User: My target is the isomaltosyltransferase CtsY from Sporosarcina globispora, possibly just one domain of it, and my binder is an antibody Fv.

Target: VEYEAEFGVQSGVSTNTNHAGYTGTGFVDGFETLGDNVAFDVSVKAAGTYTMKVRYSSGAGNGSRAIYVNNTKVTDLALPQTTSWDTWGTATFSVSLSTGLNTVKVSYDGTSSLGINFDNIAIV

Starting design: VH: EVQLVESGGGLVQPGRSLRLSCAASGFTFDDYAIHWVRLAPGKGLEWVSGISWDSGSIGYADSVKGRFTISRDNAKNSLYLQMNSLRAEDTALYYCAKDRQYHRESYAFDVWGQGTTVTVSS VL: QSVVTQPPSASGSLGQSVTISCTGTSSDVGGYNYVSWYQQHPGKAPKLMIFYVSKRPSGVPDRFSGSKSGNTASLTVSGLQAEDEADYYCSSYAGSNLVFGGGTKLTVL

Predicted complex (target, then binder):
């Protein structure tokens, strides 16, 4: 299941379309201020460890974003440089999810770096 | 201190050419996009041209396309605007301006020079 | 050449609030979030006051705020002070170029 960034709950960030290759209707950028984020309600049938992936572009260099699940930080996800802002990569992480609804955030916090374009997040 | 200093303005007749320069200091010039913006009497600010940090992306306003050429020399921390076939409507104070973002075009200019005046008159 | 529209003038009394509009189309102000506002005093270079619609650079007072709705961006200056008297320009990315508004002369009464 893919969750498009432009349909997440956006805080401090916005949807844009000025780079090619995004899925859906756009991508999210504007991670400029600490706490800027996109949040998703991710529902699973059973508690357990899941692999999730982020589709992103990071044309300025190796970036990073913090991942929060149910308001607890679970990782600083590395987002290796893409060859351009129109080129998209994927980065994966493991996360423990509870049965039913979980809030997953992709956030710019004190350990995050560089601008990135965020396209979607998915359970692999 | 972060600075941009324009030079090369002057009085020229229509149809002639002029080359503007912009010298940068106090920041890593080759990490940022740089733009020319002009201020004409009665018309306000107008974006003229922009060039990315590595010269891989270049843009021009429709009013100058085919007549003006932007370039940069990152070894000399310098931006240039070659202005050919000048017209009276090119008369303006020309600023160079730095995009605020490292290796990305955000089209928000956080550092501006003082400007250099170009007057195109018979 | 495509431009965005600003009122040519605005005014407010000391301590009051003023809002300056910047109206474009779905191909610029409405289509992208690369909207900036610049303050320019006579004889001085423009100063970036707002970028990315609503974000303030370091050193810009929080009485300057930006917003956007549809094809119109707005700069609000609250608690007007005498030094706020200046020309104000919006700019927006427009797909292959950048467009500026025609400028608004703000007078503090």

Where is the site?

Model: It spans strands and loops, including target G12 to N18, the acidic D29, E32 and D36, and A60, W85 and L114 to N117. Heavy-chain CDR-H3 reaches target D29, E32, A60 and W85, while the light-chain loops gather around target S14, N16, N18 and D29. Numbering is sequential along each chain, with no antibody scheme. All structures and binding effects here are computed, not measured.

User: Is heavy-chain R104M expected to enhance affinity or reduce it?

Model: It is expected to reduce it sharply against the starting design, our reference. In CDR-H3, the arginine forms a salt bridge with target D29, rests against target W85 and hydrogen-bonds to target N117. Methionine gives no reliable binding arrangement, plausibly because it offers neither a charge nor a side-chain hydrogen-bond donor.

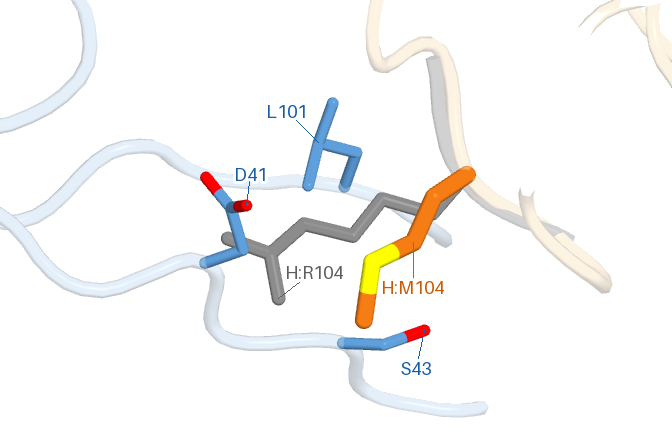
Heavy-chain R104M, with the old binder overlaid on the new pose, the old side chain gray, the new one orange and target D41, S43 and L101 blue. Dashes in these pictures mark polar contacts in a single prediction; the description keeps to bonds found in a majority of the models.

User: Does heavy-chain R104H make this a weaker binder?

Model: No, predicted binding is about the same, so the reference stays. Histidine gives up the salt bridge but still touches target D29 and W85, keeps the hydrogen bond to target N117 and adds contact with target G115 and I116. That packing may offset the lost ion pair, though neighboring contacts also shift.

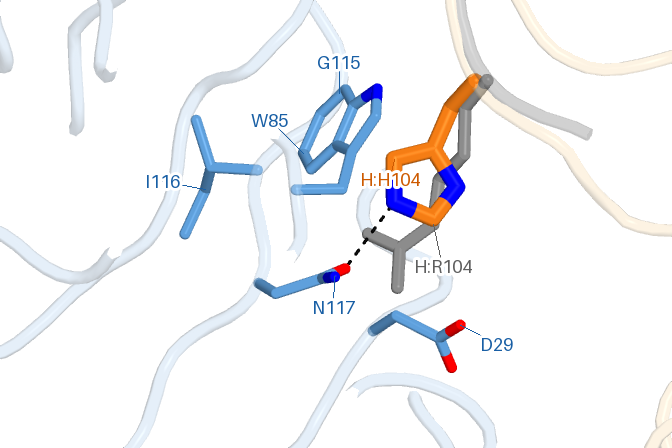
Heavy-chain R104H beside target D29, W85 and N117, with the old binder overlaid on the new pose.

User: Does heavy-chain H103V compromise binding relative to the reference?

Model: Yes, the prediction is a severe loss. This CDR-H3 histidine lies against target A60, and its backbone hydrogen-bonds to target W85. With valine, the antibody cannot be placed with confidence. Branching close to the backbone might disturb the loop's shape, or the side chain may be too short.

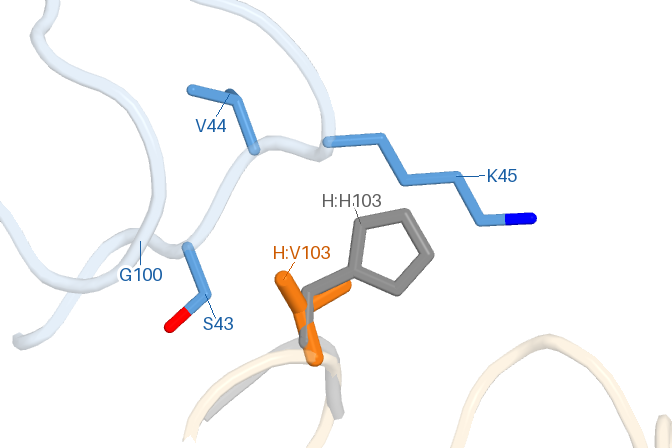
Heavy-chain H103V with target S43, V44 and K45, the old binder overlaid on the new pose.

User: Does heavy-chain R104K improve binding, or is it a liability?

Model: It improves predicted binding and becomes the reference. Lysine preserves arginine's contacts with target D29, W85 and N117 and also touches target G115. Next door, heavy-chain E105 gains hydrogen bonds to target N18 and H19. A smaller charged tip may fit better while still pairing with the aspartate.

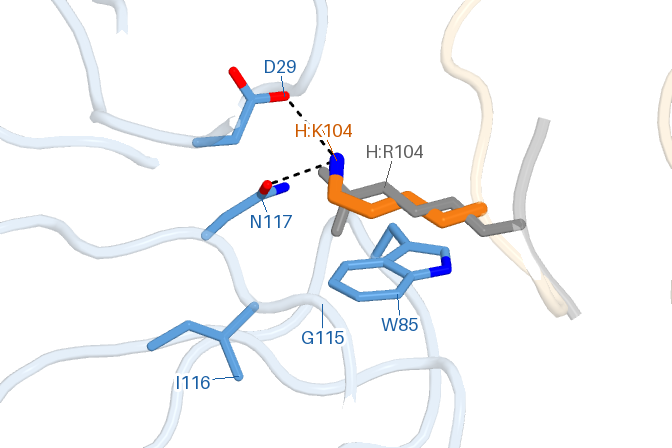
Heavy-chain R104K among target D29, W85, G115 and N117.

User: Is light-chain Y34V an upgrade over the reference?

Model: No, it is a large predicted downgrade. This CDR-L1 tyrosine lies across target N16, N18 and D29 and hydrogen-bonds to the latter two. Valine leaves the complex's arrangement uncertain, presumably because it lacks both the ring's reach and the hydroxyl.

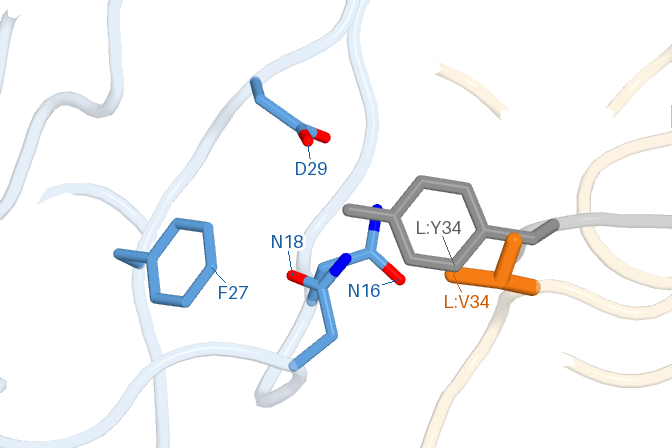
Light-chain Y34V with target N16, N18 and D29.

User: Is light-chain Y34W expected to raise affinity or lower it?

Model: It is expected to lower it greatly. Again, no dependable model of the interface emerges to replace tyrosine's contacts. An aromatic ring alone seems insufficient: this polar patch may need tyrosine's particular size and hydroxyl placement. The reference keeps tyrosine.

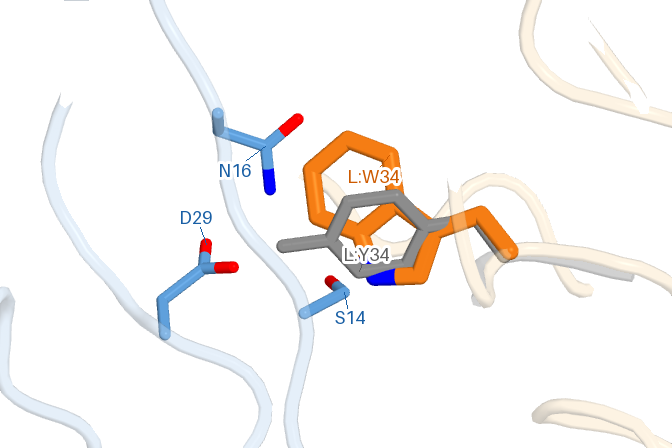
Light-chain Y34W with target S14, N16 and D29, the old binder overlaid on the new pose.

User: Does heavy-chain H103R weaken the binder?

Model: No, it is predicted to bind far more strongly, and the swap joins heavy-chain R104K in the reference. Like histidine, arginine leans on target A60 and bonds through its backbone to target W85. These unchanged contacts do not explain the gain.

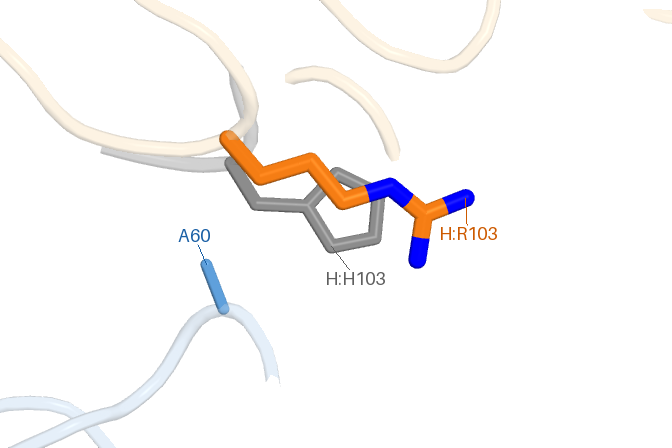
Heavy-chain H103R beside target A60.

User: Does heavy-chain Q101R compromise binding?

Model: No, it roughly matches the reference in predicted binding and is not carried forward. In the reference, this CDR-H3 glutamine only grazes target E32 and G115. Arginine makes a salt bridge with target E32 and a hydrogen bond to the backbone of target F31. The cost of stripping water from the charged groups may cancel that benefit.

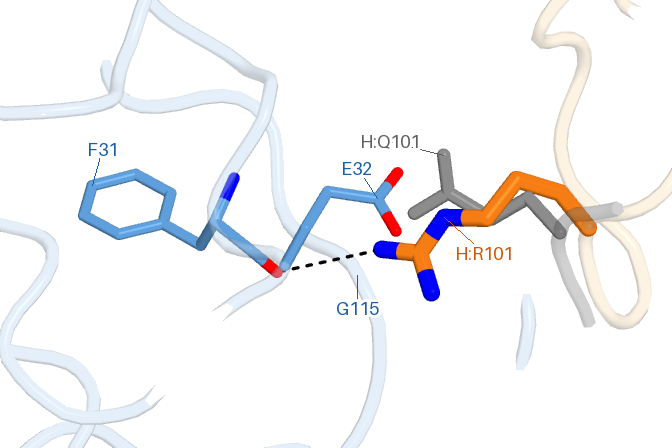
Heavy-chain Q101R near target F31, E32 and G115.

User: Does heavy-chain K104Y help binding, or is it a liability?

Model: It is a major predicted liability, so lysine stays. Tyrosine hydrogen-bonds to target D29 and N117 and touches target W85, but the salt bridge disappears. Since histidine is tolerated without that bridge in the starting design, lost charge is probably only part of the cause, and tyrosine's bulk may also matter.

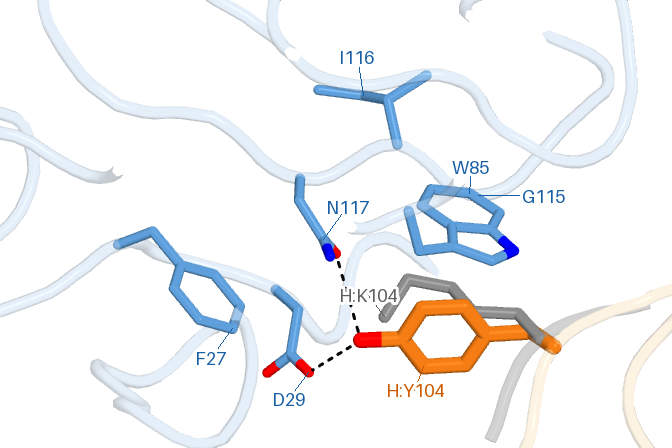
Heavy-chain K104Y among target D29, W85 and N117.

User: Is heavy-chain Q101F an upgrade?

Model: No, it is a predicted downgrade. Phenylalanine presses against target E32 and G115, which glutamine merely brushes, but offers the carboxylate no hydrogen bond. Elsewhere, heavy-chain W53 loses contact with target W85, and light-chain N33 loses its bond to the backbone of target T15. Any of these could contribute.

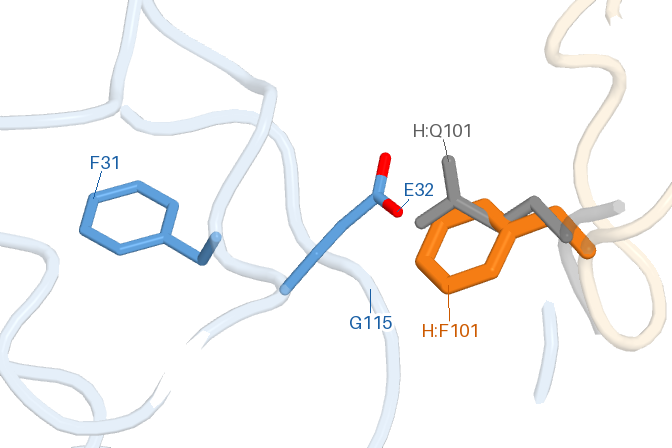
Heavy-chain Q101F near target F31, E32 and G115.

User: Is heavy-chain Q101W expected to be affinity-enhancing or affinity-reducing?

Model: It is expected to be enhancing, and it enters the reference. Tryptophan replaces glutamine's glancing contacts by settling against target G30 and hydrogen-bonding to target E32. Light-chain Y34 also gains a hydrogen bond to target N16. Combining a broad ring with a donor may be what helps, since phenylalanine lacks the donor and arginine the ring.

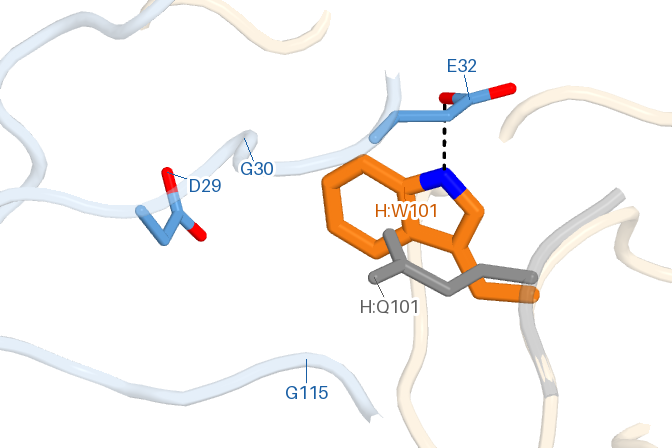
Heavy-chain Q101W with target D29, G30, E32 and G115.

User: Does light-chain Y52H make binding weaker?

Model: No, computed binding is essentially unchanged, and the reference stays. This CDR-L2 tyrosine covers target V13, S14, D29 and G30, with hydrogen bonds to target S14 and D29. Histidine makes no persistent contact, although heavy-chain W101 now touches target D29. The tyrosine may contribute less than its contacts suggest.

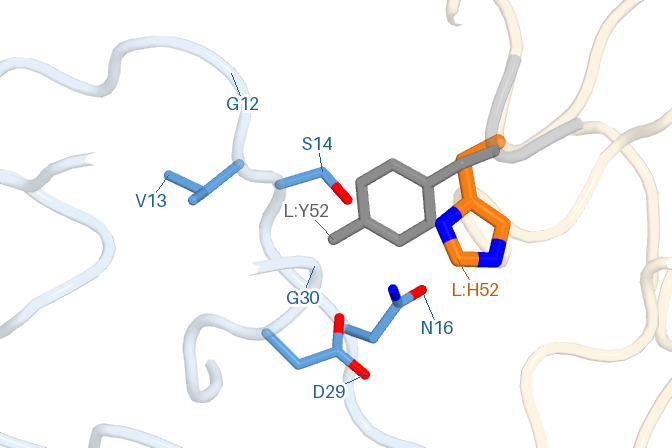
Light-chain Y52H with target V13, S14, D29 and G30.

User: Does light-chain Y52K compromise binding relative to the reference?

Model: Yes, predicted binding falls steeply. Lysine loses the ring's packing but hydrogen-bonds to target S14 and forms a salt bridge with target D29. Meanwhile, light-chain Y34 loses its bond to target N16, and light-chain K55 its bond to the backbone of target G30. Because histidine is tolerated, disruption by the added charge seems a likelier cause than lost packing.

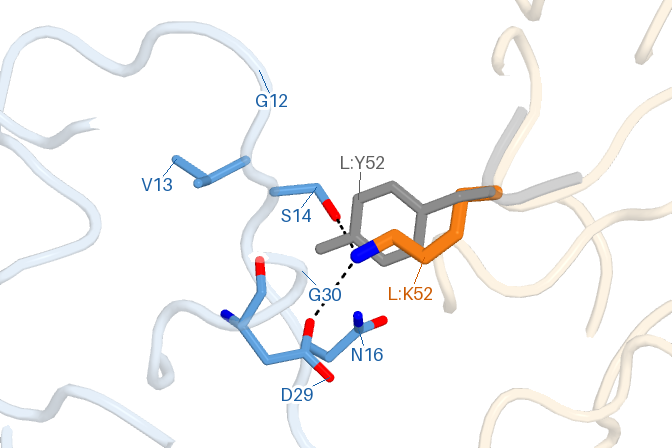
Light-chain Y52K with target S14, N16, D29 and G30.

User: Does heavy-chain Y102W improve binding, or is it a liability?

Model: It is a predicted liability, so tyrosine stays. Both rings sit against target A60 and L114 from CDR-H3, and with tryptophan, heavy-chain E105 even gains hydrogen bonds to target N18 and H19. The contacts leave the decline unexplained.

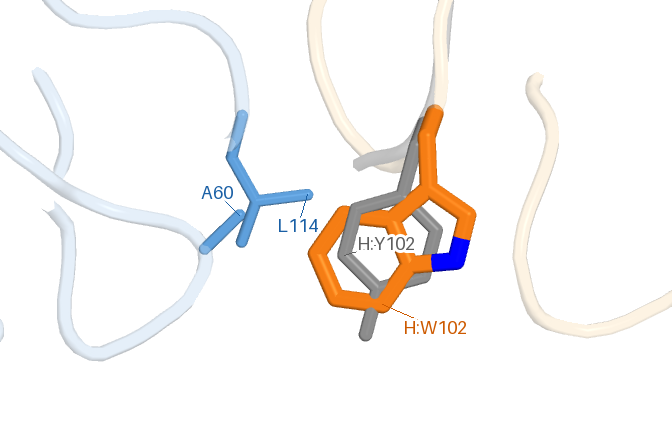
Heavy-chain Y102W beside target A60 and L114.

User: Which design ranks highest overall?

Model: Heavy-chain Q101W+H103R+R104K, with the light chain unchanged. It is predicted to bind far better than the start, and its interface is modelled with confidence.

Final design: VH: EVQLVESGGGLVQPGRSLRLSCAASGFTFDDYAIHWVRLAPGKGLEWVSGISWDSGSIGYADSVKGRFTISRDNAKNSLYLQMNSLRAEDTALYYCAKDRWYRKESYAFDVWGQGTTVTVSS VL: QSVVTQPPSASGSLGQSVTISCTGTSSDVGGYNYVSWYQQHPGKAPKLMIFYVSKRPSGVPDRFSGSKSGNTASLTVSGLQAEDEADYYCSSYAGSNLVFGGGTKLTVL

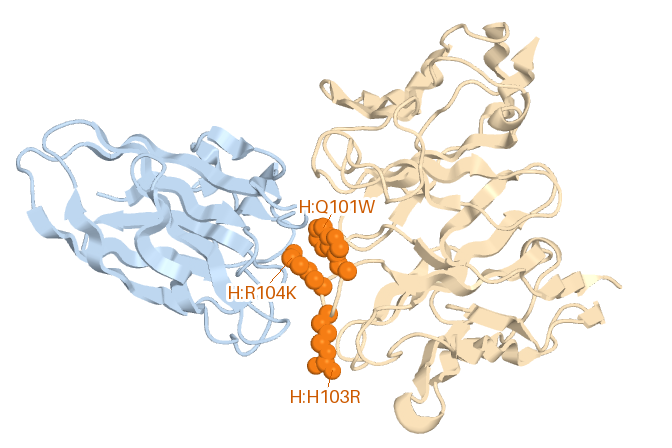
The whole final complex, with the target pale blue, the binder pale orange and the side chains of heavy-chain Q101W+H103R+R104K as orange spheres.

User: What does this target want from a binder?

Model: The predictions favor a CDR-H3 that combines well-placed positive charge with close packing. At heavy-chain 104, lysine is preferred against target D29, W85 and N117, with arginine and histidine behind it. Heavy-chain 103 favors arginine beside target A60, heavy-chain 101 favors tryptophan's ring and donor by target G30 and E32, and heavy-chain 102 prefers tyrosine to tryptophan.

Light-chain 34 favors tyrosine across target N16, N18 and D29, while light-chain 52 accepts tyrosine or histidine. Salt bridges from heavy-chain R100 to target E32 and light-chain K55 to target D36 also appear in the final model, though no trial tests them.

The predictions argue against methionine or tyrosine at heavy-chain 104, valine at heavy-chain 103, phenylalanine at heavy-chain 101, valine or tryptophan at light-chain 34, and lysine at light-chain 52. Even on this acidic site, an extra salt bridge does not by itself mean stronger predicted binding.